# Mutating a minibinder against a DUF5675 domain-containing protein

The target was a DUF5675 domain-containing protein.

Target sequence: MELTLKRIARRDNYTIGRLEADGEYVCDTLEPTWRDIGRGRPGRKVPGRTAIPEGRYPVVITYSPRFKKWLPLLLHVPMFEGIRIHAGNTAEDTAGCILVGENLKPGMVLNSNAWVHRLKQKIVAAKERGEGVWISIDNG

Starting binder: DDDDEDEEMFEFMKRLYRRNAERTGFSPEFLERLMRAMMNGGKVSDEEERLYREAFARVQLPPHDYSQ

The two are predicted to dock like this:
Amino acid sequence: MELTLKRIARRDNYTIGRLEADGEYVCDTLEPTWRDIGRGRPGRKVPGRTAIPEGRYPVVITYSPRFKKWLPLLLHVPMFEGIRIHAGNTAEDTAGCILVGENLKPGMVLNSNAWVHRLKQKIVAAKERGEGVWISIDNG
Amino acid sequence: DDDDEDEEMFEFMKRLYRRNAERTGFSPEFLERLMRAMMNGGKVSDEEERLYREAFARVQLPPHDYSQ
């Protein structure tokens, strides 16, 4: 299963994107401020306030003691550890993780818990079929 | 219920580890005990955490897709 996160709006305090699974729209995303920190481009990471670099990352499900839930985890993200997809409403709810939901208000995603649940079920179904799960982050 | 979802996820992970036991190099029973301990708020050693991270990477990626 190929997840594609296309970043469609980059603002001073947040980044909005659209998430697709195998070319089908799933939901919107919210990340911290985008900065040009990877791949030889100029930029600087601001700890806890920087969106992850573009790339294609493997996705696994692991138990998070912090959230007390099984959550998606992105592997091999340069300069970052512990990047998950989890529930939250604003950029204040993430230090680099990807929030999912409905971008119906500026700088927010709504109904986030329900969309995390639905995304987890899609990932589990793919892994039950014996498929790998990948996410491609694209600055659009 | 969140507890029911967590148990469903645990059962899924058990099936996944059992299917891929040769790739991890660990018994599925060891990995299941470790996962249960983490879910129950139990402490795991730094070595156990390292082994768990290695195991879930090997189990959840197809061998031909885990080349990096």

However plausible they seem, all structures and binding effects here were predicted, not measured.

## Step 1: R19H

R19H, in the binder's helix 1, gave a poorer predicted binder than the starting design, which remained the reference (the best design so far). The arginine had only grazed target E128, and the histidine made no lasting contact, while binder L61 gained packing against target L75. These small shifts did not clearly explain the decline.

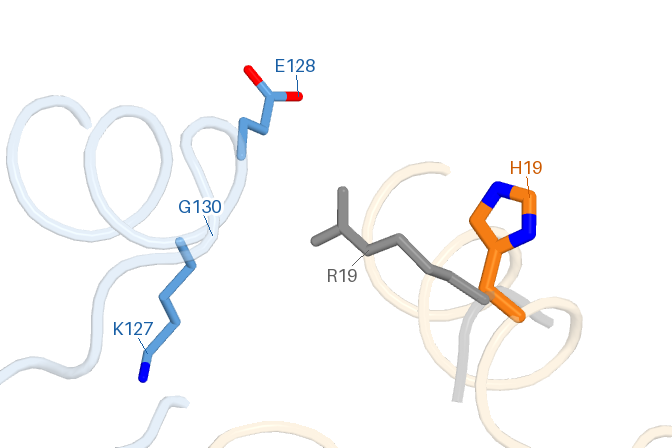
R19H, with the old side chain in gray, the new one in orange, and target K127, E128 and G130 in blue. Throughout, dashed lines are the polar contacts of just the one model drawn; a bond that most other predictions lack is treated as absent in the text.

## Step 2: Q60L

The binder loop mutation Q60L was inferior by the score. The glutamine had rested against target V60, I61 and K127, hydrogen-bonding to the I61 backbone through its side chain and to K127 through its own backbone. The variant could not be placed reliably. Leucine is similar in size but lacks the amide, so the side-chain hydrogen bond probably mattered.

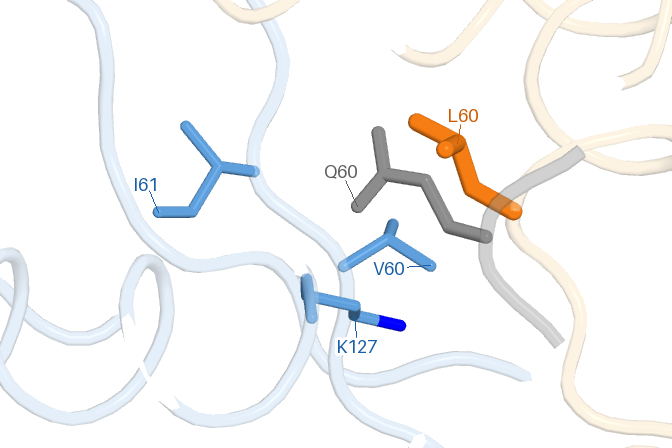
Q60L beside target V60, I61 and K127.

## Step 3: D6F/M9Q

With D6F/M9Q in helix 1, the design became a far poorer predicted binder. In the reference, both binder residues lay against target W70, and M9 also reached target I61 and V124. The variant's pose was uncertain. A polar glutamine may have suited that hydrophobic patch badly, although the bulky phenylalanine could also have been responsible.

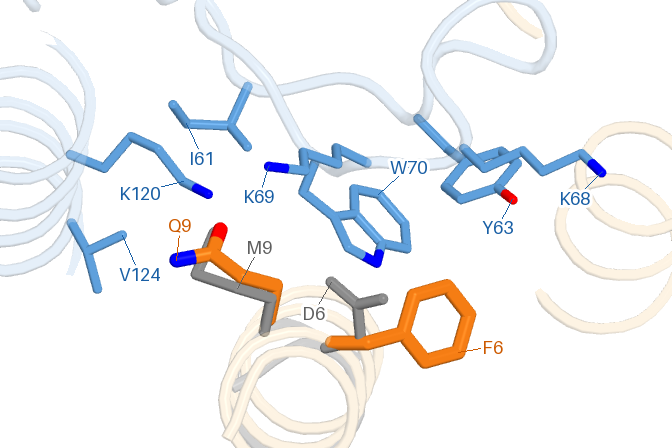
D6F/M9Q among target residues including I61, W70 and V124.

## Step 4: M9G/M13L

M9G/M13L, also in helix 1, was far inferior by the score. Both methionines had touched target W70, and no trustworthy pose emerged without them. Glycine removed the side chain that spanned target I61, W70 and V124, and it also tends to destabilize helices. Either effect was plausible, but neither could be separated from that of M13L.

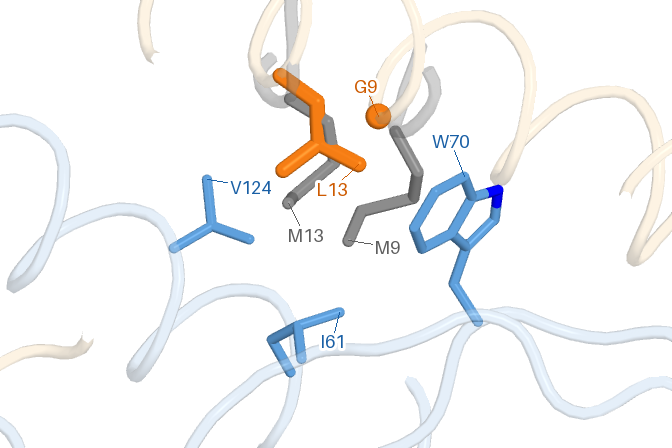
M9G/M13L laid onto the reference pose, with target I61, W70 and V124.

## Step 5: D65W

D65W, in the binder's C-terminal loop, left the design about level by the score and was not kept. The aspartate had skimmed target G132 and W134, whereas the tryptophan settled against target P58 and W134. Extra packing at this site thus brought no evident predicted benefit.

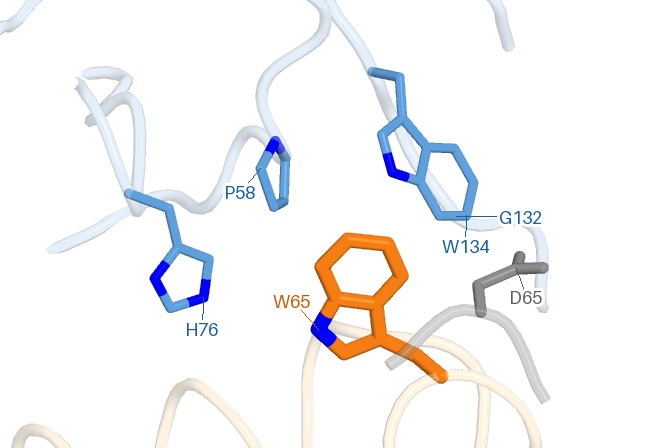
D65W with target P58, H76, G132 and W134.

## Step 6: F12L/Q60Y

Pairing a helix 1 mutation with a loop mutation, F12L/Q60Y produced a poorer predicted binder. The smaller leucine kept target V124 and E128 but no longer reached K127. The tyrosine retained contact with target V60 and K127, yet lost both the packing and the hydrogen bond with I61. This fitted a need for glutamine's amide, though F12L may have shared the cost.

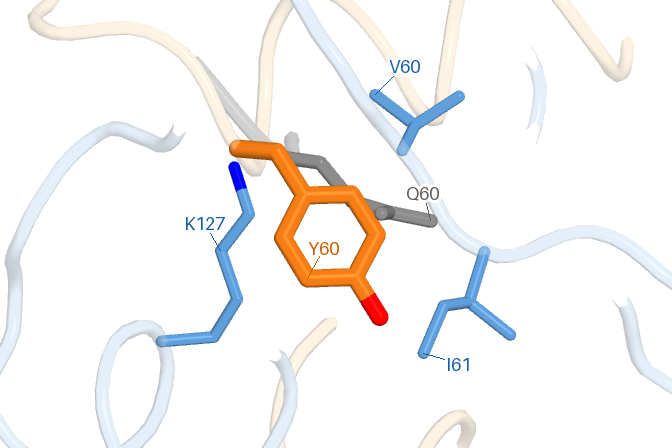
Q60Y against target V60, I61 and K127.

## Step 7: D6N

D6N, in helix 1, made a better predicted binder and became the new reference. The aspartate had simply leaned on target W70. The asparagine kept that contact and hydrogen-bonded to the backbone of target K68, while its own backbone bonded to W70. An amide can donate a hydrogen bond to a backbone carbonyl, which a carboxylate cannot, and this likely explained the gain.

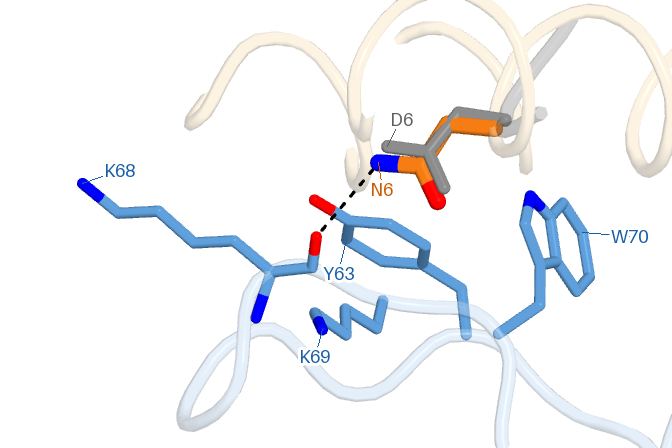
D6N near target Y63, K68, K69 and W70.

## Step 8: M9L/M13F

The helix 1 pair M9L/M13F was about as good a predicted binder as the reference, which stayed in place. Binder L9 held on to target W70 but lost I61 and V124, while binder F13 touched target I61 and W70 as the methionine had. The salt bridge from binder R15 to target E128 also disappeared. The larger ring may have offset these losses, but the contacts did not establish that.

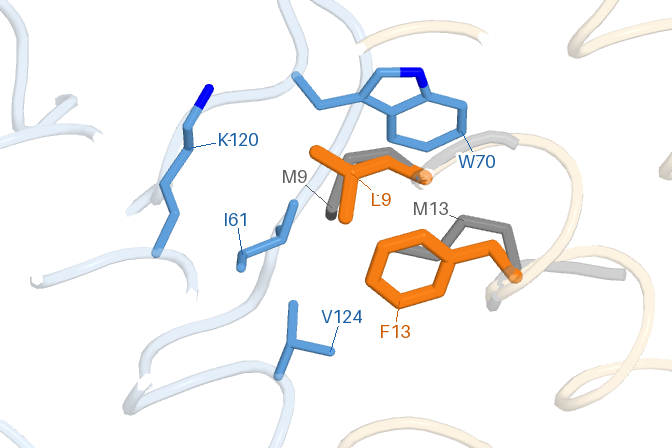
M9L/M13F with target I61, W70, K120 and V124.

## Step 9: M35H/L61F

M35H/L61F, in helix 2 and the C-terminal loop, proved inferior by the score. The histidine kept target W70 and added Y63, and the phenylalanine traded target L75 for P58, V59 and V60. Meanwhile, binder M39 lost its contact with target W70. A more polar, less complete cover over that tryptophan may have outweighed the new contacts, though neither mutation was tested alone.

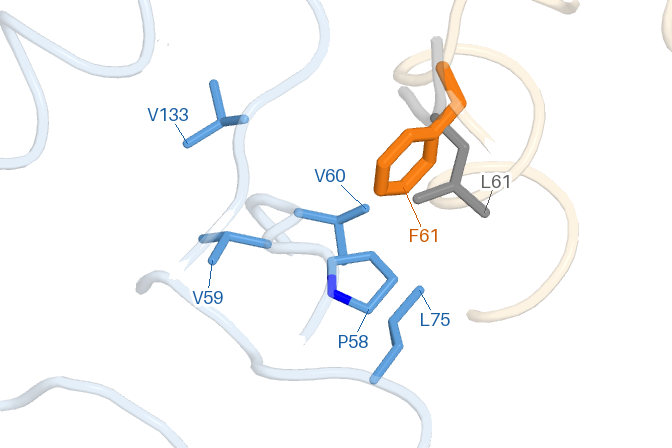
L61F amid target P58, V59, V60, L75 and V133.

## Step 10: F10K/R53I

F10K/R53I was superior by the score, and both mutations joined D6N in the reference. In helix 3, binder R53 had lacked a stable partner, whereas the isoleucine packed against target L73. In helix 1, the lysine only brushed target W70, where the phenylalanine had rested.

Elsewhere, binder F12, M38 and Y52 gained contacts with target K127, P65 and T62, respectively, while binder M13 lost target I61 and binder F56 lost target T62. The hydrophobic pairing with L73 was an appealing explanation, but the gain could only be assigned to the two mutations together.

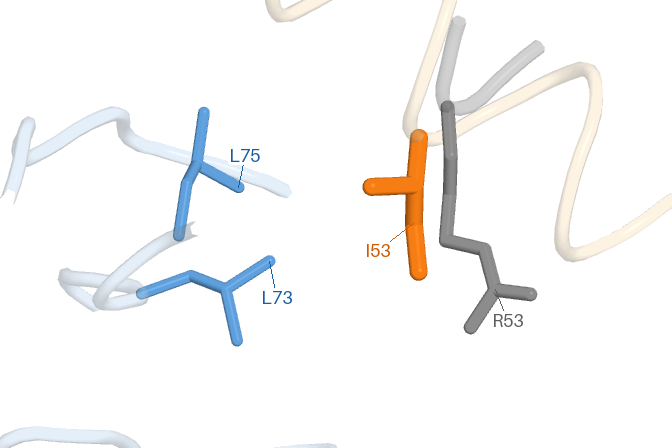
R53I next to target L73 and L75.

## Step 11: E5D/N6P

A poorer predicted binder resulted from E5D/N6P, early in helix 1. Binder E5 had hydrogen-bonded to target H117 and formed a salt bridge with K120, but aspartate, one carbon shorter, held neither. The proline gave up the bond to the target K68 backbone and scarcely met W70. Binder D4 took over the salt bridge and binder R19 bonded to the target E128 backbone, apparently without making up the difference.

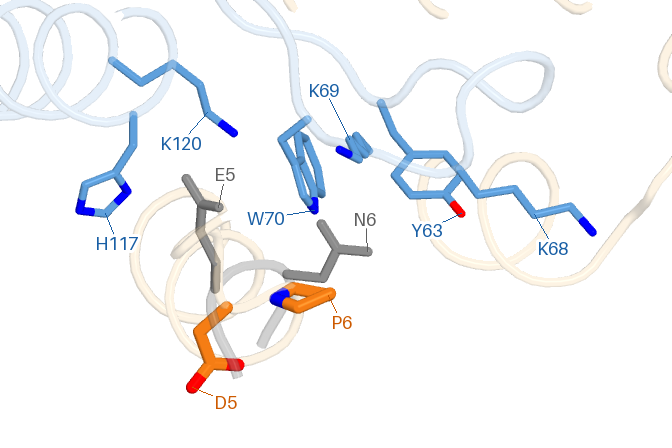
E5D/N6P with target residues including K68, W70, H117 and K120.

## Step 12: F12K/M39I

By the score, F12K/M39I was inferior to the reference. In helix 1, the binder's F12 ring had spread across target V124, K127 and E128, of which the lysine kept only V124. In helix 2, the isoleucine preserved the methionine's contacts with target Y63 and W70. Binder K10 and M13 gained some packing. Loss of the broad aromatic surface seemed the likelier cause, although M39I was not ruled out.

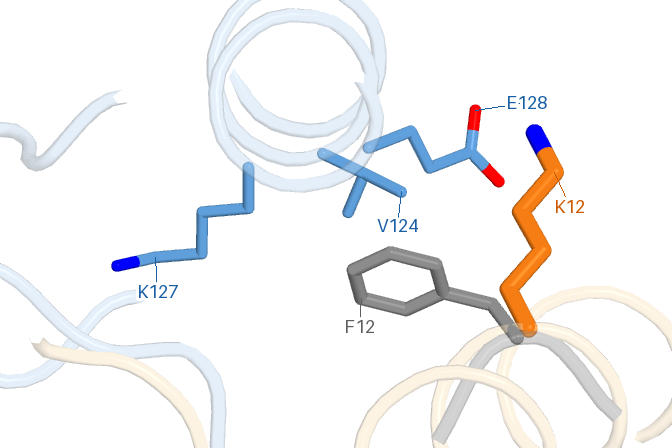
F12K facing target V124, K127 and E128.

## Step 13: Q60V

On its own, the loop mutation Q60V yielded a far poorer predicted binder. The short, branched valine touched only target V60, giving up the packing and hydrogen bonds with I61 and K127. Binder F12 also lost target K127, and binder Y52 lost a hydrogen bond to the target Y63 backbone. The glutamine therefore appeared to help seat other parts of the interface too.

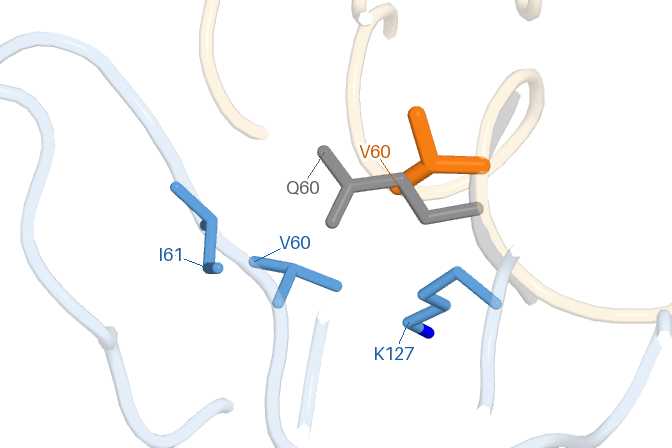
Q60V alongside target V60, I61 and K127.

## Step 14: R19L/Q60R

R19L/Q60R, in helix 1 and the loop, came out far inferior by the score. No dependable pose was found, so the new contacts were unknown. Binder R19 had only lightly touched target K127 and E128, which made the loss of Q60 the stronger suspect. Arginine can donate hydrogen bonds, but it is longer and would bring a positive charge near target K127. Still, step 1 suggested that replacing R19 could carry its own cost.

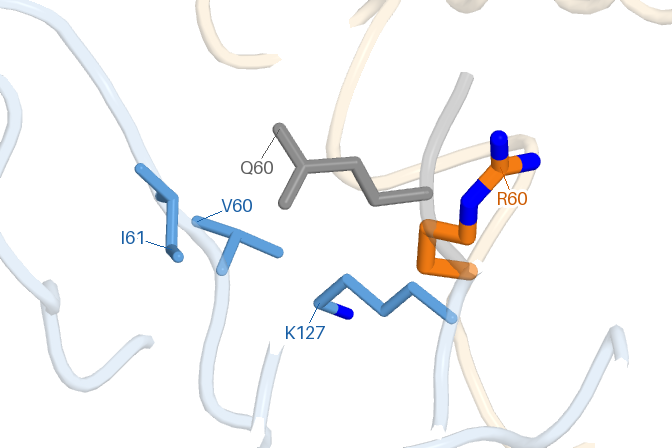
Q60R laid onto the reference pose, with target V60, I61 and K127.

## Step 15: E8A/M38Q

The design carrying E8A/M38Q was a better predicted binder and took over as the reference. Binder position 8, in helix 1, had no persistent target contact before or after. In helix 2, M38 had packed against target P65, whereas the glutamine only grazed Y63 and P65. Binder M13 regained target I61, and binder L61 regained target P58. The mutated residues' own contacts did not explain the gain, which may have been indirect, perhaps through alanine's preference for helices.

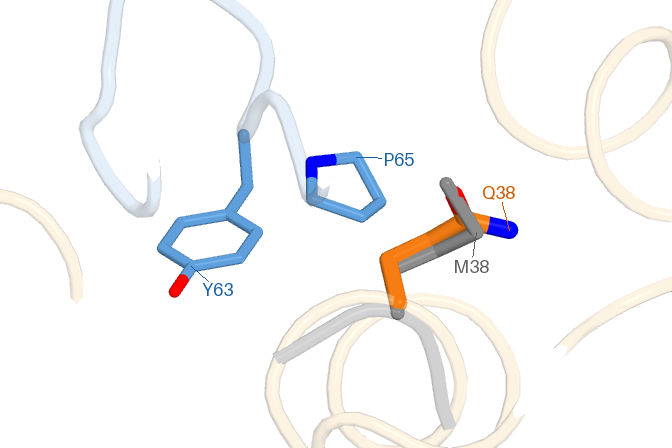
M38Q close to target Y63 and P65.

## Step 16: M13F/E49M

M13F/E49M was a far poorer predicted binder and was not carried forward. In helix 1, the phenylalanine touched target I61 and W70 just as the methionine had, and position 49 in helix 3 had no stable partner in either form. Binder M9 exchanged target I61 for K120, binder E5 lost its hydrogen bond to target H117, and binder Y52 lost target T62. Binder F56 gained target I61 and T62.

The ring may have displaced its neighbors. Its tolerance alongside M9L in step 8 suggested that any such crowding depended on context, or that E49M contributed.

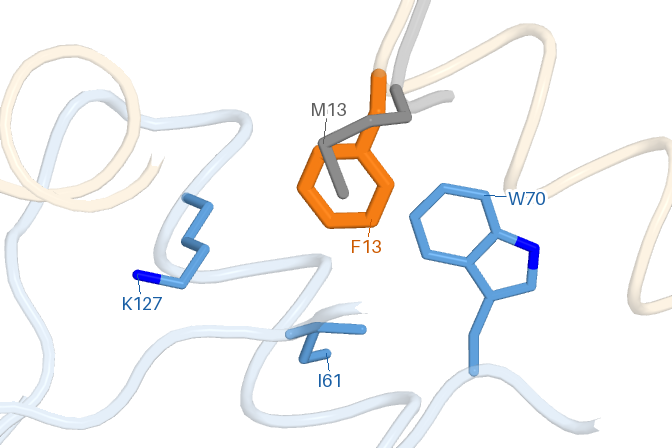
M13F with target I61, W70 and K127.

## The final design

The best design was the reference from step 15, carrying D6N/E8A/F10K/M38Q/R53I. It was a far better predicted binder than the starting design, and its interface was modelled with confidence.

Final binder: DDDDENEAMKEFMKRLYRRNAERTGFSPEFLERLMRAQMNGGKVSDEEERLYIEAFARVQLPPHDYSQ

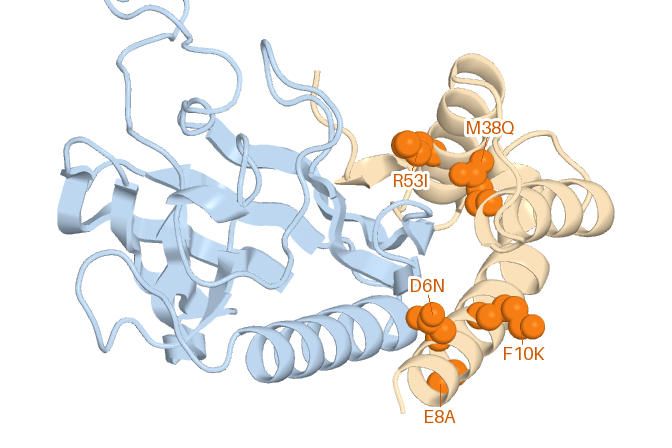
The whole final complex, with the target in pale blue, the binder in pale orange, and the side chains that differ from the start as orange spheres.

## What this target wants from a binder

The predictions favored hydrophobic cover over target W70 and nearby I61, Y63 and V124, supplied by binder M9, M13, M35 and M39. They also favored an aromatic ring at binder position 12, against target V124 and E128. Binder I53 extended the hydrophobic surface to target L73, although its benefit was seen only together with F10K.

Among polar residues, the clearest preferences were for glutamine at binder position 60 and asparagine at position 6, whose amides bonded to the target backbone at I61 and K68. Long charged side chains completed the interface, with binder E5 reaching target H117 and K120, and binder R15 pairing with target E128.

The predictions disfavored every design that replaced binder Q60 or R19. On the weaker evidence of paired mutations, they also argued against glycine or glutamine at binder position 9, leucine or lysine at 12, histidine at 35, aspartate at 5, and proline or phenylalanine at 6. Larger aromatics at binder positions 13, 61 and 65 never came with a predicted gain, even where they touched more of the target.